Interviewer: The target is the tRNA_anti-like protein from a Saprospiraceae bacterium: MKKILTFGLLIALLAGIYGYFQWNKPHKDTSKISADVVLDANDLLHAFESDESKANTQYLDKVIKVNGIIKQVENNESGKITLILATDGEMSSITCNFEPPAAKGLTQLRQGQQISIKGLCSGALMDDLMGNTVVLDRCSLAQK

The starting binder is a nanobody, numbered sequentially along its chain: EVQLVESGGGLVQAGGSLRLSCVASGIDISENDLAWYRQPPGNERDWVATITKKGTVYADSVKGRFTVSRDNAKNTLYLQMNSLEPEDTATYYCWDFQSDIWGQGTLVTVSS

Co-folded model of the target and the binder:
């Protein structure tokens, strides 16, 4: 009886320790991941605008290296940075979300500057009034 | 030494057109990323457009009204501004990304 209770408590403690470390495990950015696809911001946006279902098959959940021009740099809470890349369409863009540490130093980037970004494609937000954007998450700077 | 010299600014009536020039020396404009910026009186410098080997990208406020081009033989970047509005009043600068060199600017004033 006591040995069974002691073993059960030890398993519960180990499971709790394991769960704590898994809960606090940092998310990795894409800096050490090879890109599955390389294309320009306009091509990526146009793919989703032309046929969202087909674009999801090609790009959703893939690591994309996108080349584009910075339209906006947004400072978010907790050291997160969002880079908005310009595209040809009115009110259209690529939204690139950076988390620490990959977000570090990005506030010195300038609108109009060419940049290469790797990120995980989460899909697109398509709206006639708010505009269209393709969302990349866990982004990192990429070499041109 | 890299130099960029803007010209072609002036006073123009709303709805009018104006073409700005940016003459470059010390770089080859066909090889570099170049941009136009503008600084309205008493405000920060705003991005207007960027030209790369792959094409030109415009800020939303100027899409459809402004066109960037270059003449490689003259090593000159142009900004054609059409349908001008009073809010387009600013000093216009060209910028070379590779050298991080700015021109001195040319003033455009758009009257009502």
């Amino acid at each position: 009886m006591k040995k069974i209770l002691t073993f059960g408590l030890l398993i519960a403690l180990l499971a709790g320790i394991y769960g704590y470390f898994q809960w606090n495990k940092p998310h990795k950015d894409t800096s050490k991941i090879s890109a599955d696809v390389v294309l320009d911001a306009n091509d990526l946006l146009h793919a989703f605008e032309s046929d969202e279902s087909k674009a999801n098959t090609q790009y959703l959940d893939k690591v994309i290296k996108v080349n584009g021009i910075i339209k906006q740099v947004e400072n978010n809470e907790s050291g997160k940075i969002t880079l908005i890349l310009a595209t040809d369409g009115e009110m259209s863009s690529i939204t690139c979300n950076f988390e620490p540490p990959a977000a570090k130093g990005l506030t010195q980037l300038r609108q109009g500057q060419q940049i290469s970004i790797k990120g995980l494609c989460s899909g697109a937000l398509m709206d006639d009034l708010m505009g269209n954007t393709v969302v990349l998450d866990r982004c990192s700077l990429a070499q041109k | 030494e890299v130099q960029l010299v803007e010209s072609g600014g002036g006073l123009v009536q709303a709805g009018g057109s104006l073409r700005l020039s940016c003459v470059a020396s010390g770089i080859d404009i066909s090889e570099n990323d170049l941009a136009w910026y503008r600084q309205p009186p008493g405000n920060e410098r705003d991005w207007v457009a960027t030209i790369t080997k792959k094409g030109t990208v415009y800020a939303d406020s100027v899409k459809g009204r402004f066109t960037v081009s270059r003449d490689n033989a003259k090593n000159t970047l142009y900004l054609q501004m059409n349908s001008l509005e009073p809010e387009d009043t600013a000093t216009y600068y060209c910028w070379d990304f590779q050298s991080d060199i700015w021109g001195q600017g040319t003033l455009v004033t758009v009257s009502s």

Designer: All structures and binding effects here are computed, not measured.

Interviewer: What's the likely effect of V57I/F97I on the binder?

Designer: A large predicted loss in binding. Binder V57, in CDR2, rests against target I69, and F97, in CDR3, against target Q113. The edited binder has no reliable predicted placement, so I can't describe new contacts or blame either edit alone. The starting design remains the incumbent.

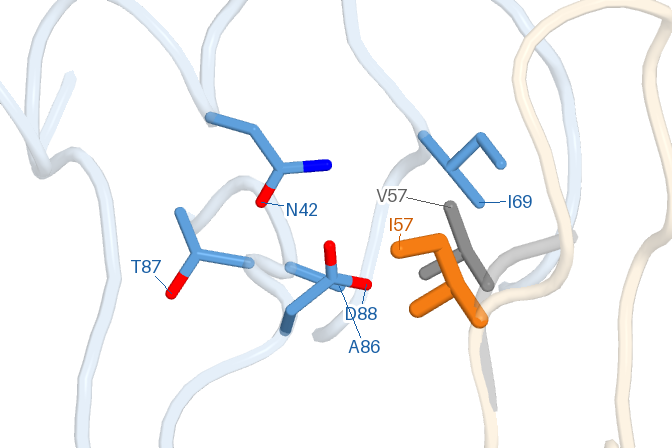
V57I near target I69, A86, T87 and D88, with the old side chain gray, the new one orange and target residues blue. In every panel, a dashed line is a polar contact in that particular model; the discussion ignores those that don't recur across predictions.

Interviewer: If T52I were adopted, would it be worth keeping?

Designer: Not especially; predicted binding barely changes. In CDR2, threonine only grazes target I69 and Q114. The more hydrophobic isoleucine settles against both, but the closer contact brings no clear benefit here, and the incumbent stands.

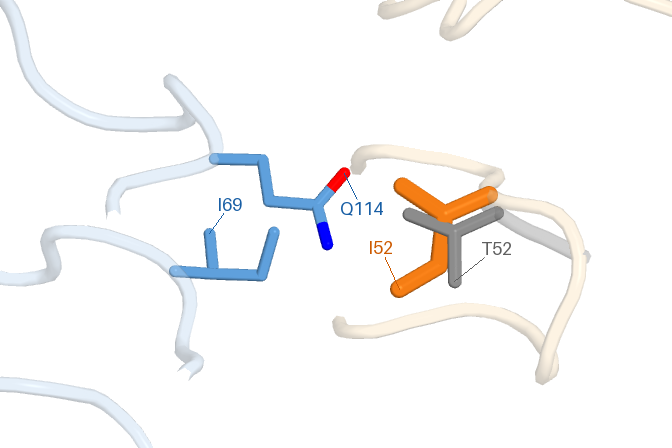
T52I beside target I69 and Q114.

Interviewer: Would F97G be a step backward?

Designer: No, a predicted step forward. Glycine gives up the ring's contact with target Q113, while binder W47, in the framework, gains one with target K71. Perhaps a bulky aromatic ring is a poor match for this polar patch. F97G joins the incumbent.

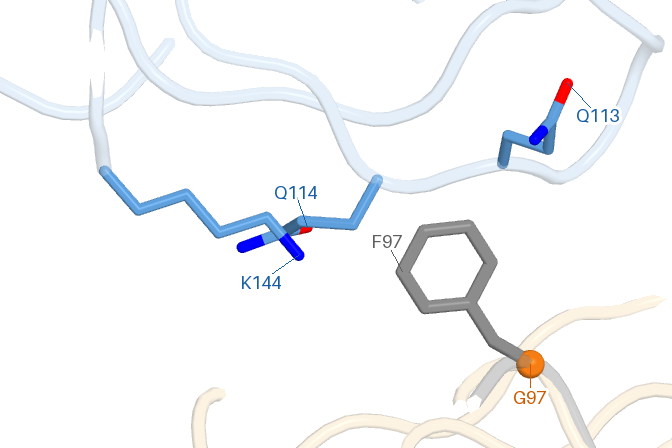
F97G with target Q113, Q114 and K144.

Interviewer: Should I expect T50P to boost binding?

Designer: No, expect a steep decline. Binder T50, in CDR2, touches target I69 and G112 and hydrogen-bonds to the G112 backbone. With proline, no dependable bound arrangement emerges. Proline lacks the hydroxyl and constrains the backbone, so it may both remove that bond and distort the binder's strand. T50 stays.

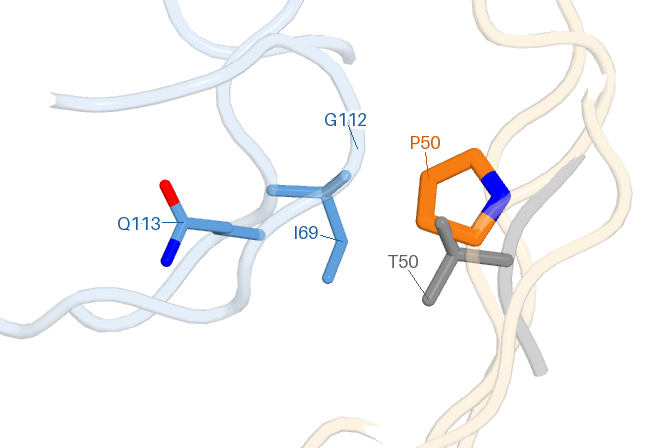
T50P laid onto the earlier design's pose, with target I69, G112 and Q113.

Interviewer: What's the likely effect of T52D?

Designer: A loss in binding is expected, so it is dropped. Aspartate brushes target I69 and Q114 as lightly as threonine does, so the contacts don't explain the difference. One possibility is the cost of placing a charge beside a hydrophobic side chain.

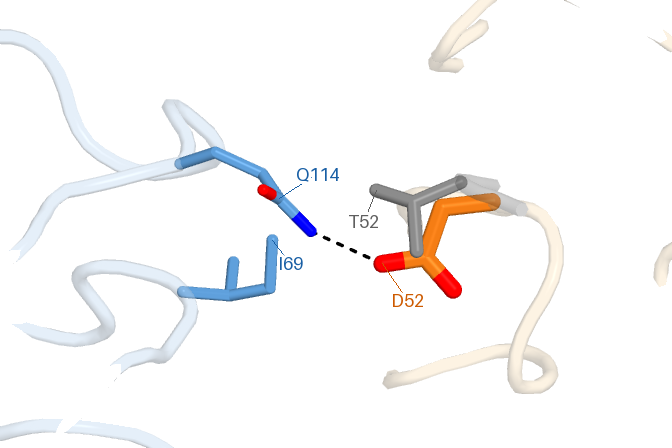
T52D beside target I69 and Q114.

Interviewer: Would T52I/G97Q be worth keeping?

Designer: Yes, predicted binding improves, and both edits enter the incumbent. Binder I52 now lies against target Q114, which threonine only skims. Where glycine has no lasting contact, Q97 meets target Q113 and Q114 and hydrogen-bonds to the Q114 backbone. A long, flexible amide plausibly suits this polar strand, though this round alone can't divide the credit.

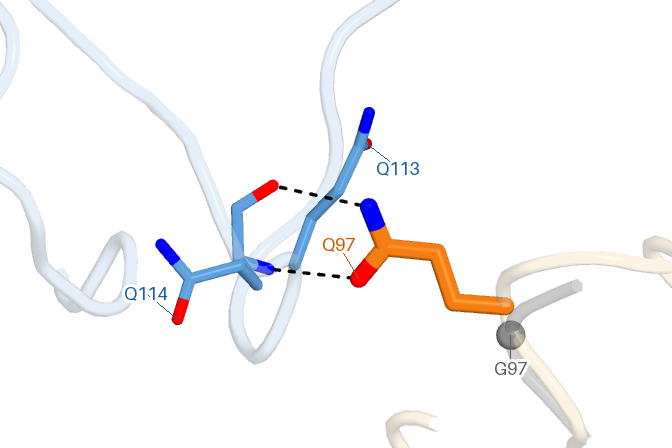
G97Q with target Q113 and Q114.

Interviewer: Would W95L/D100E, both in CDR3, be a step backward?

Designer: Yes, modelled binding worsens. Binder W95 spans target R110 and Q113, whereas leucine reaches only R110. Binder D100 forms a salt bridge with R110 that glutamate doesn't maintain.

The neighbors shift too. Binder Y37 and Q97 gain hydrogen bonds to target R110, while Q97 loses its contact with target Q113 and trades its bond to the Q114 backbone for one to the G112 backbone. The gains apparently don't cover the losses. Either edit could be responsible, and neither is kept.

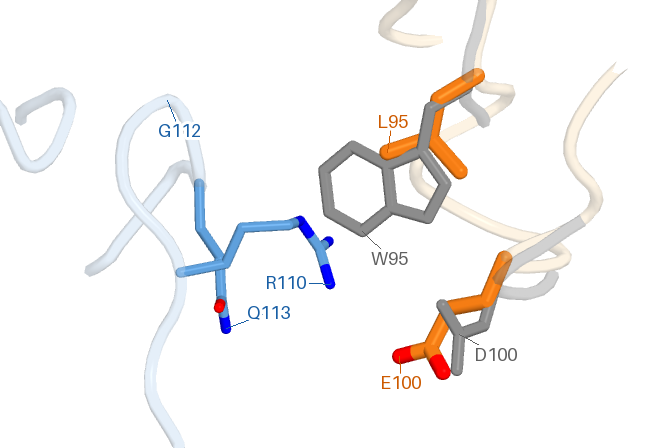
W95L/D100E with target R110, G112 and Q113.

Interviewer: Should I expect I52A to boost binding?

Designer: No, expect a large decline. Isoleucine sits against target Q114, but alanine hardly reaches it or I69. Binder V57 gains contact with target A86, while framework K63 loses a hydrogen bond to the backbone of target D88. Alanine is probably too small to fill the space, and I52 stays.

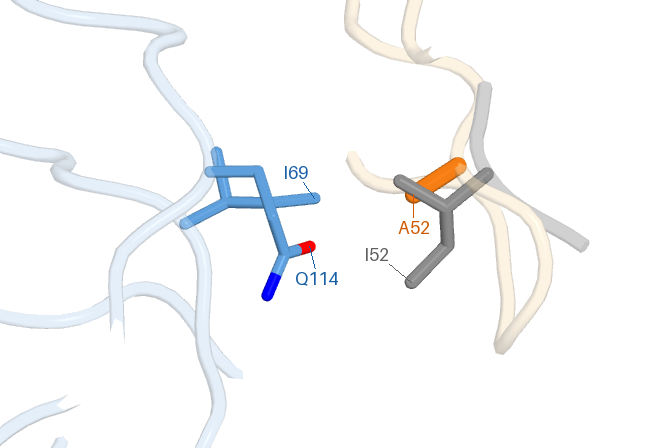
I52A beside target I69 and Q114.

Interviewer: What's the likely effect of I52T/Q97N?

Designer: A predicted loss in binding. Both side chains draw back: T52 only grazes target I69 and Q114, and N97 only grazes target Q113 and Q114, without glutamine's hydrogen bond. Binder K63 also loses its bond to the backbone of target G89. The looser fit may explain the loss, and the incumbent holds.

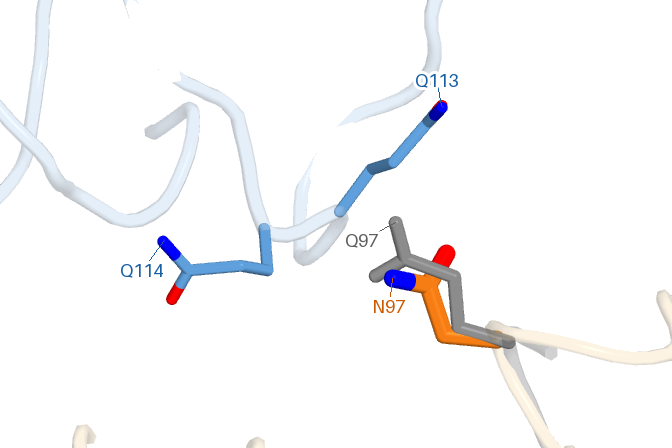
Q97N with target Q113 and Q114.

Interviewer: Would Q97N alone be worth keeping?

Designer: No, predicted binding falls sharply. Asparagine keeps the amide but is one methylene shorter, and both the close fit against target Q113 and Q114 and the backbone bond disappear. That suggests glutamine's reach matters, and Q97 stays. The contacts don't explain why this edit costs more alone than paired with I52T.

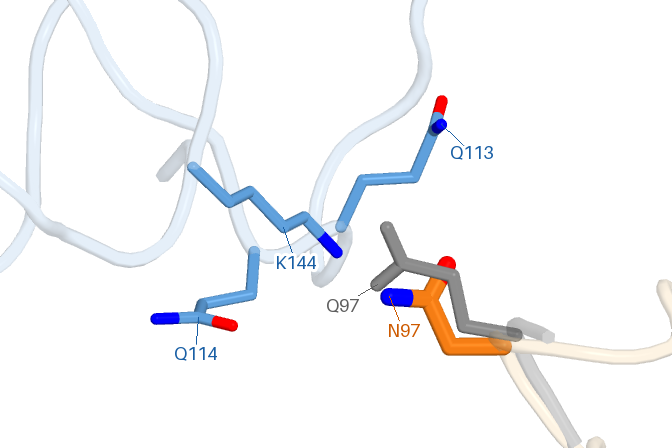
Q97N with target Q113, Q114 and K144.

Interviewer: Would T50S be a step backward?

Designer: Yes, computed binding worsens, so threonine is retained. Serine preserves both the contact with target I69 and the hydrogen bond to the target G112 backbone, leaving no obvious cause. Threonine's extra methyl may improve the fit or help hold the hydroxyl in place.

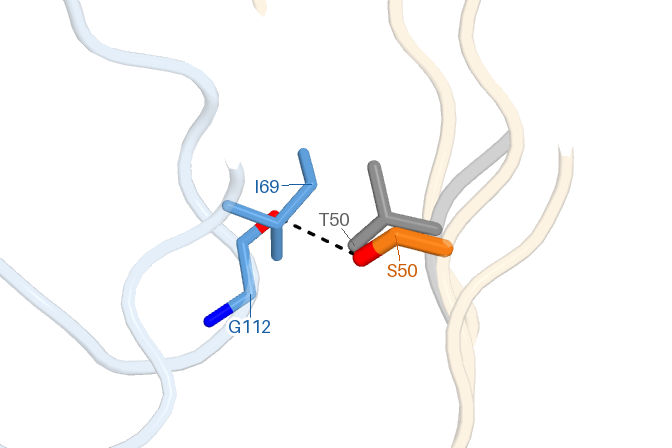
T50S beside target I69 and G112.

Interviewer: Should I expect V57A to boost binding?

Designer: Yes, a boost is predicted. Alanine still touches target I69, as valine does. Binder T50 gains contact with target G112, while binder Y37 loses one with target Q111. A smaller side chain may let CDR2 settle more comfortably. V57A joins the incumbent.

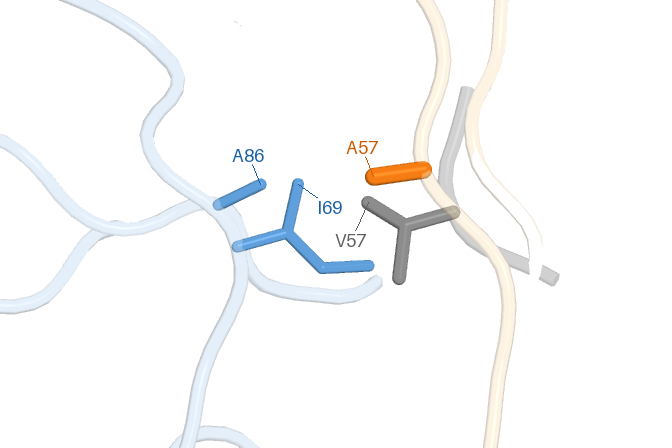
V57A beside target I69 and A86.

Interviewer: What's the likely effect of I52H?

Designer: An expected loss in binding. Both side chains lie against target I69 and Q114, but with histidine, binder T50 no longer fits snugly against target G112, and binder K63 loses its bond to the backbone of target D88. The flat, more polar ring may fit less well and nudge the binder aside. I52 remains.

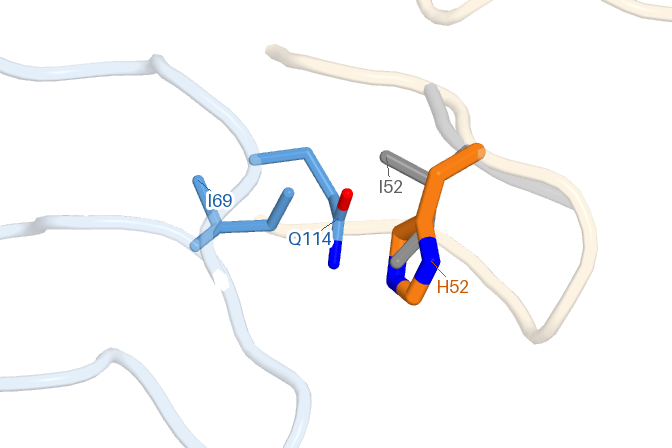
I52H beside target I69 and Q114.

Interviewer: If Q97F were adopted, would it be worth keeping?

Designer: No, binding is predicted to decline. Phenylalanine contacts target G112 and Q113 instead of Q113 and Q114, and can't make glutamine's hydrogen bond. Binder D33 also parts from target Q114, binder W95 from target Q113, and binder K63 from the target D88 backbone. This again suggests the patch is ill suited to a ring at 97.

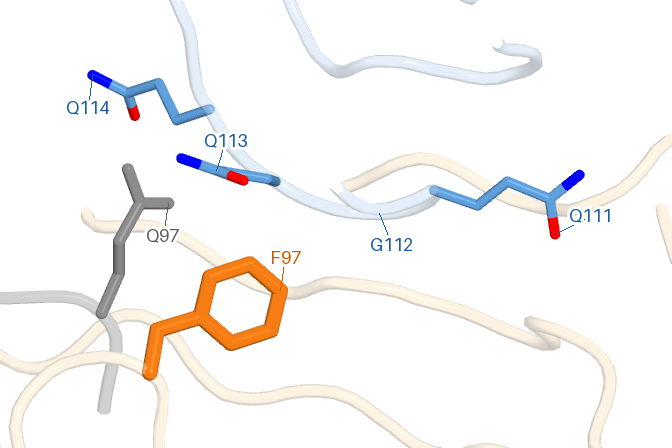
Q97F with target Q111, G112, Q113 and Q114.

Interviewer: Would A57L be a step backward?

Designer: Yes, modelled binding worsens greatly. Alanine touches only target I69, while leucine also reaches the target loop at A86, T87 and D88, and binder T50 loses its close fit against target G112. The added contacts may reflect crowding that props the interface open. A57 stays.

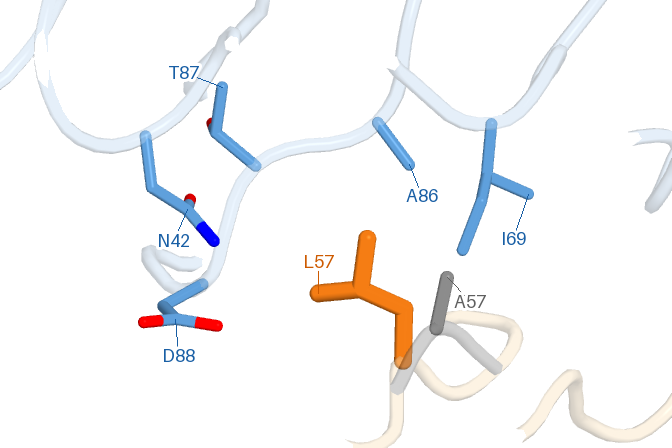
A57L near target I69, A86, T87 and D88.

Interviewer: Should I expect S30G to boost binding?

Designer: No, expect no real change. Neither serine nor glycine at this CDR1 position makes lasting contact with the target, so there is probably little to gain or lose. The incumbent keeps S30.

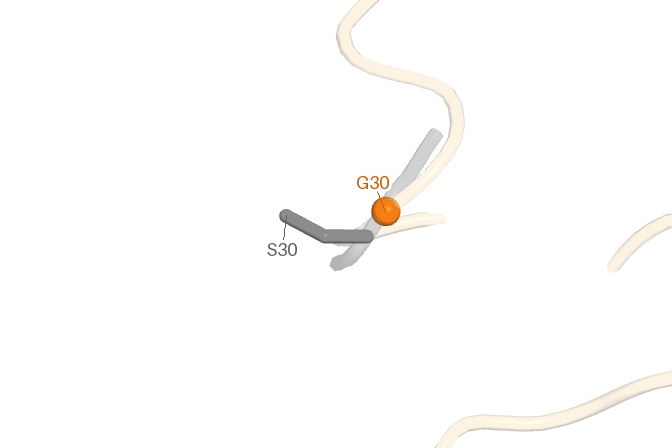
S30G, with no target residue close enough to be drawn.

Interviewer: Which design comes out best overall?

Designer: The one carrying T52I/V57A/F97Q relative to the start. Its interface is confidently modelled, and it is predicted to bind far better than the starting design: EVQLVESGGGLVQAGGSLRLSCVASGIDISENDLAWYRQPPGNERDWVATIIKKGTAYADSVKGRFTVSRDNAKNTLYLQMNSLEPEDTATYYCWDQQSDIWGQGTLVTVSS

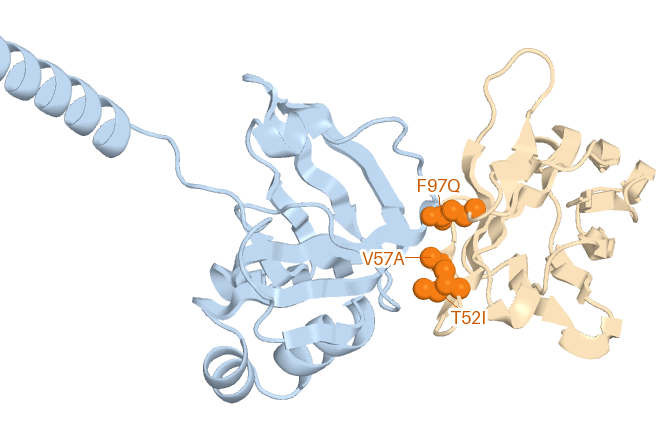
The whole final complex, target pale blue and binder pale orange, with side chains that differ from the start as orange spheres.

Interviewer: What does this target want from a binder?

Designer: The predictions favor a close, uncrowded fit around target I69, together with hydrogen bonds to the target backbone from Q111 to Q114. In CDR2, that means threonine at 50 to bond with target G112, a branched hydrophobic isoleucine at 52, and a small alanine at 57. In CDR3, they favor glutamine at 97, long enough to reach the target Q114 backbone, and keeping W95 and D100, though those two are tested only together.

Other modelled contacts come from unedited binder positions. Aromatic W47 covers target I69, K71, Q111 and G112, and Y37 lies against target R110 and bonds to the Q111 backbone. Acidic D33 and D60 pair with target K144 and K71, respectively, and binder K63 bonds to the backbone of target D88 and G89.

On the binder, the predictions argue against proline or serine at 50; alanine, aspartate or histidine at 52; leucine's bulk at 57; and asparagine or phenylalanine at 97.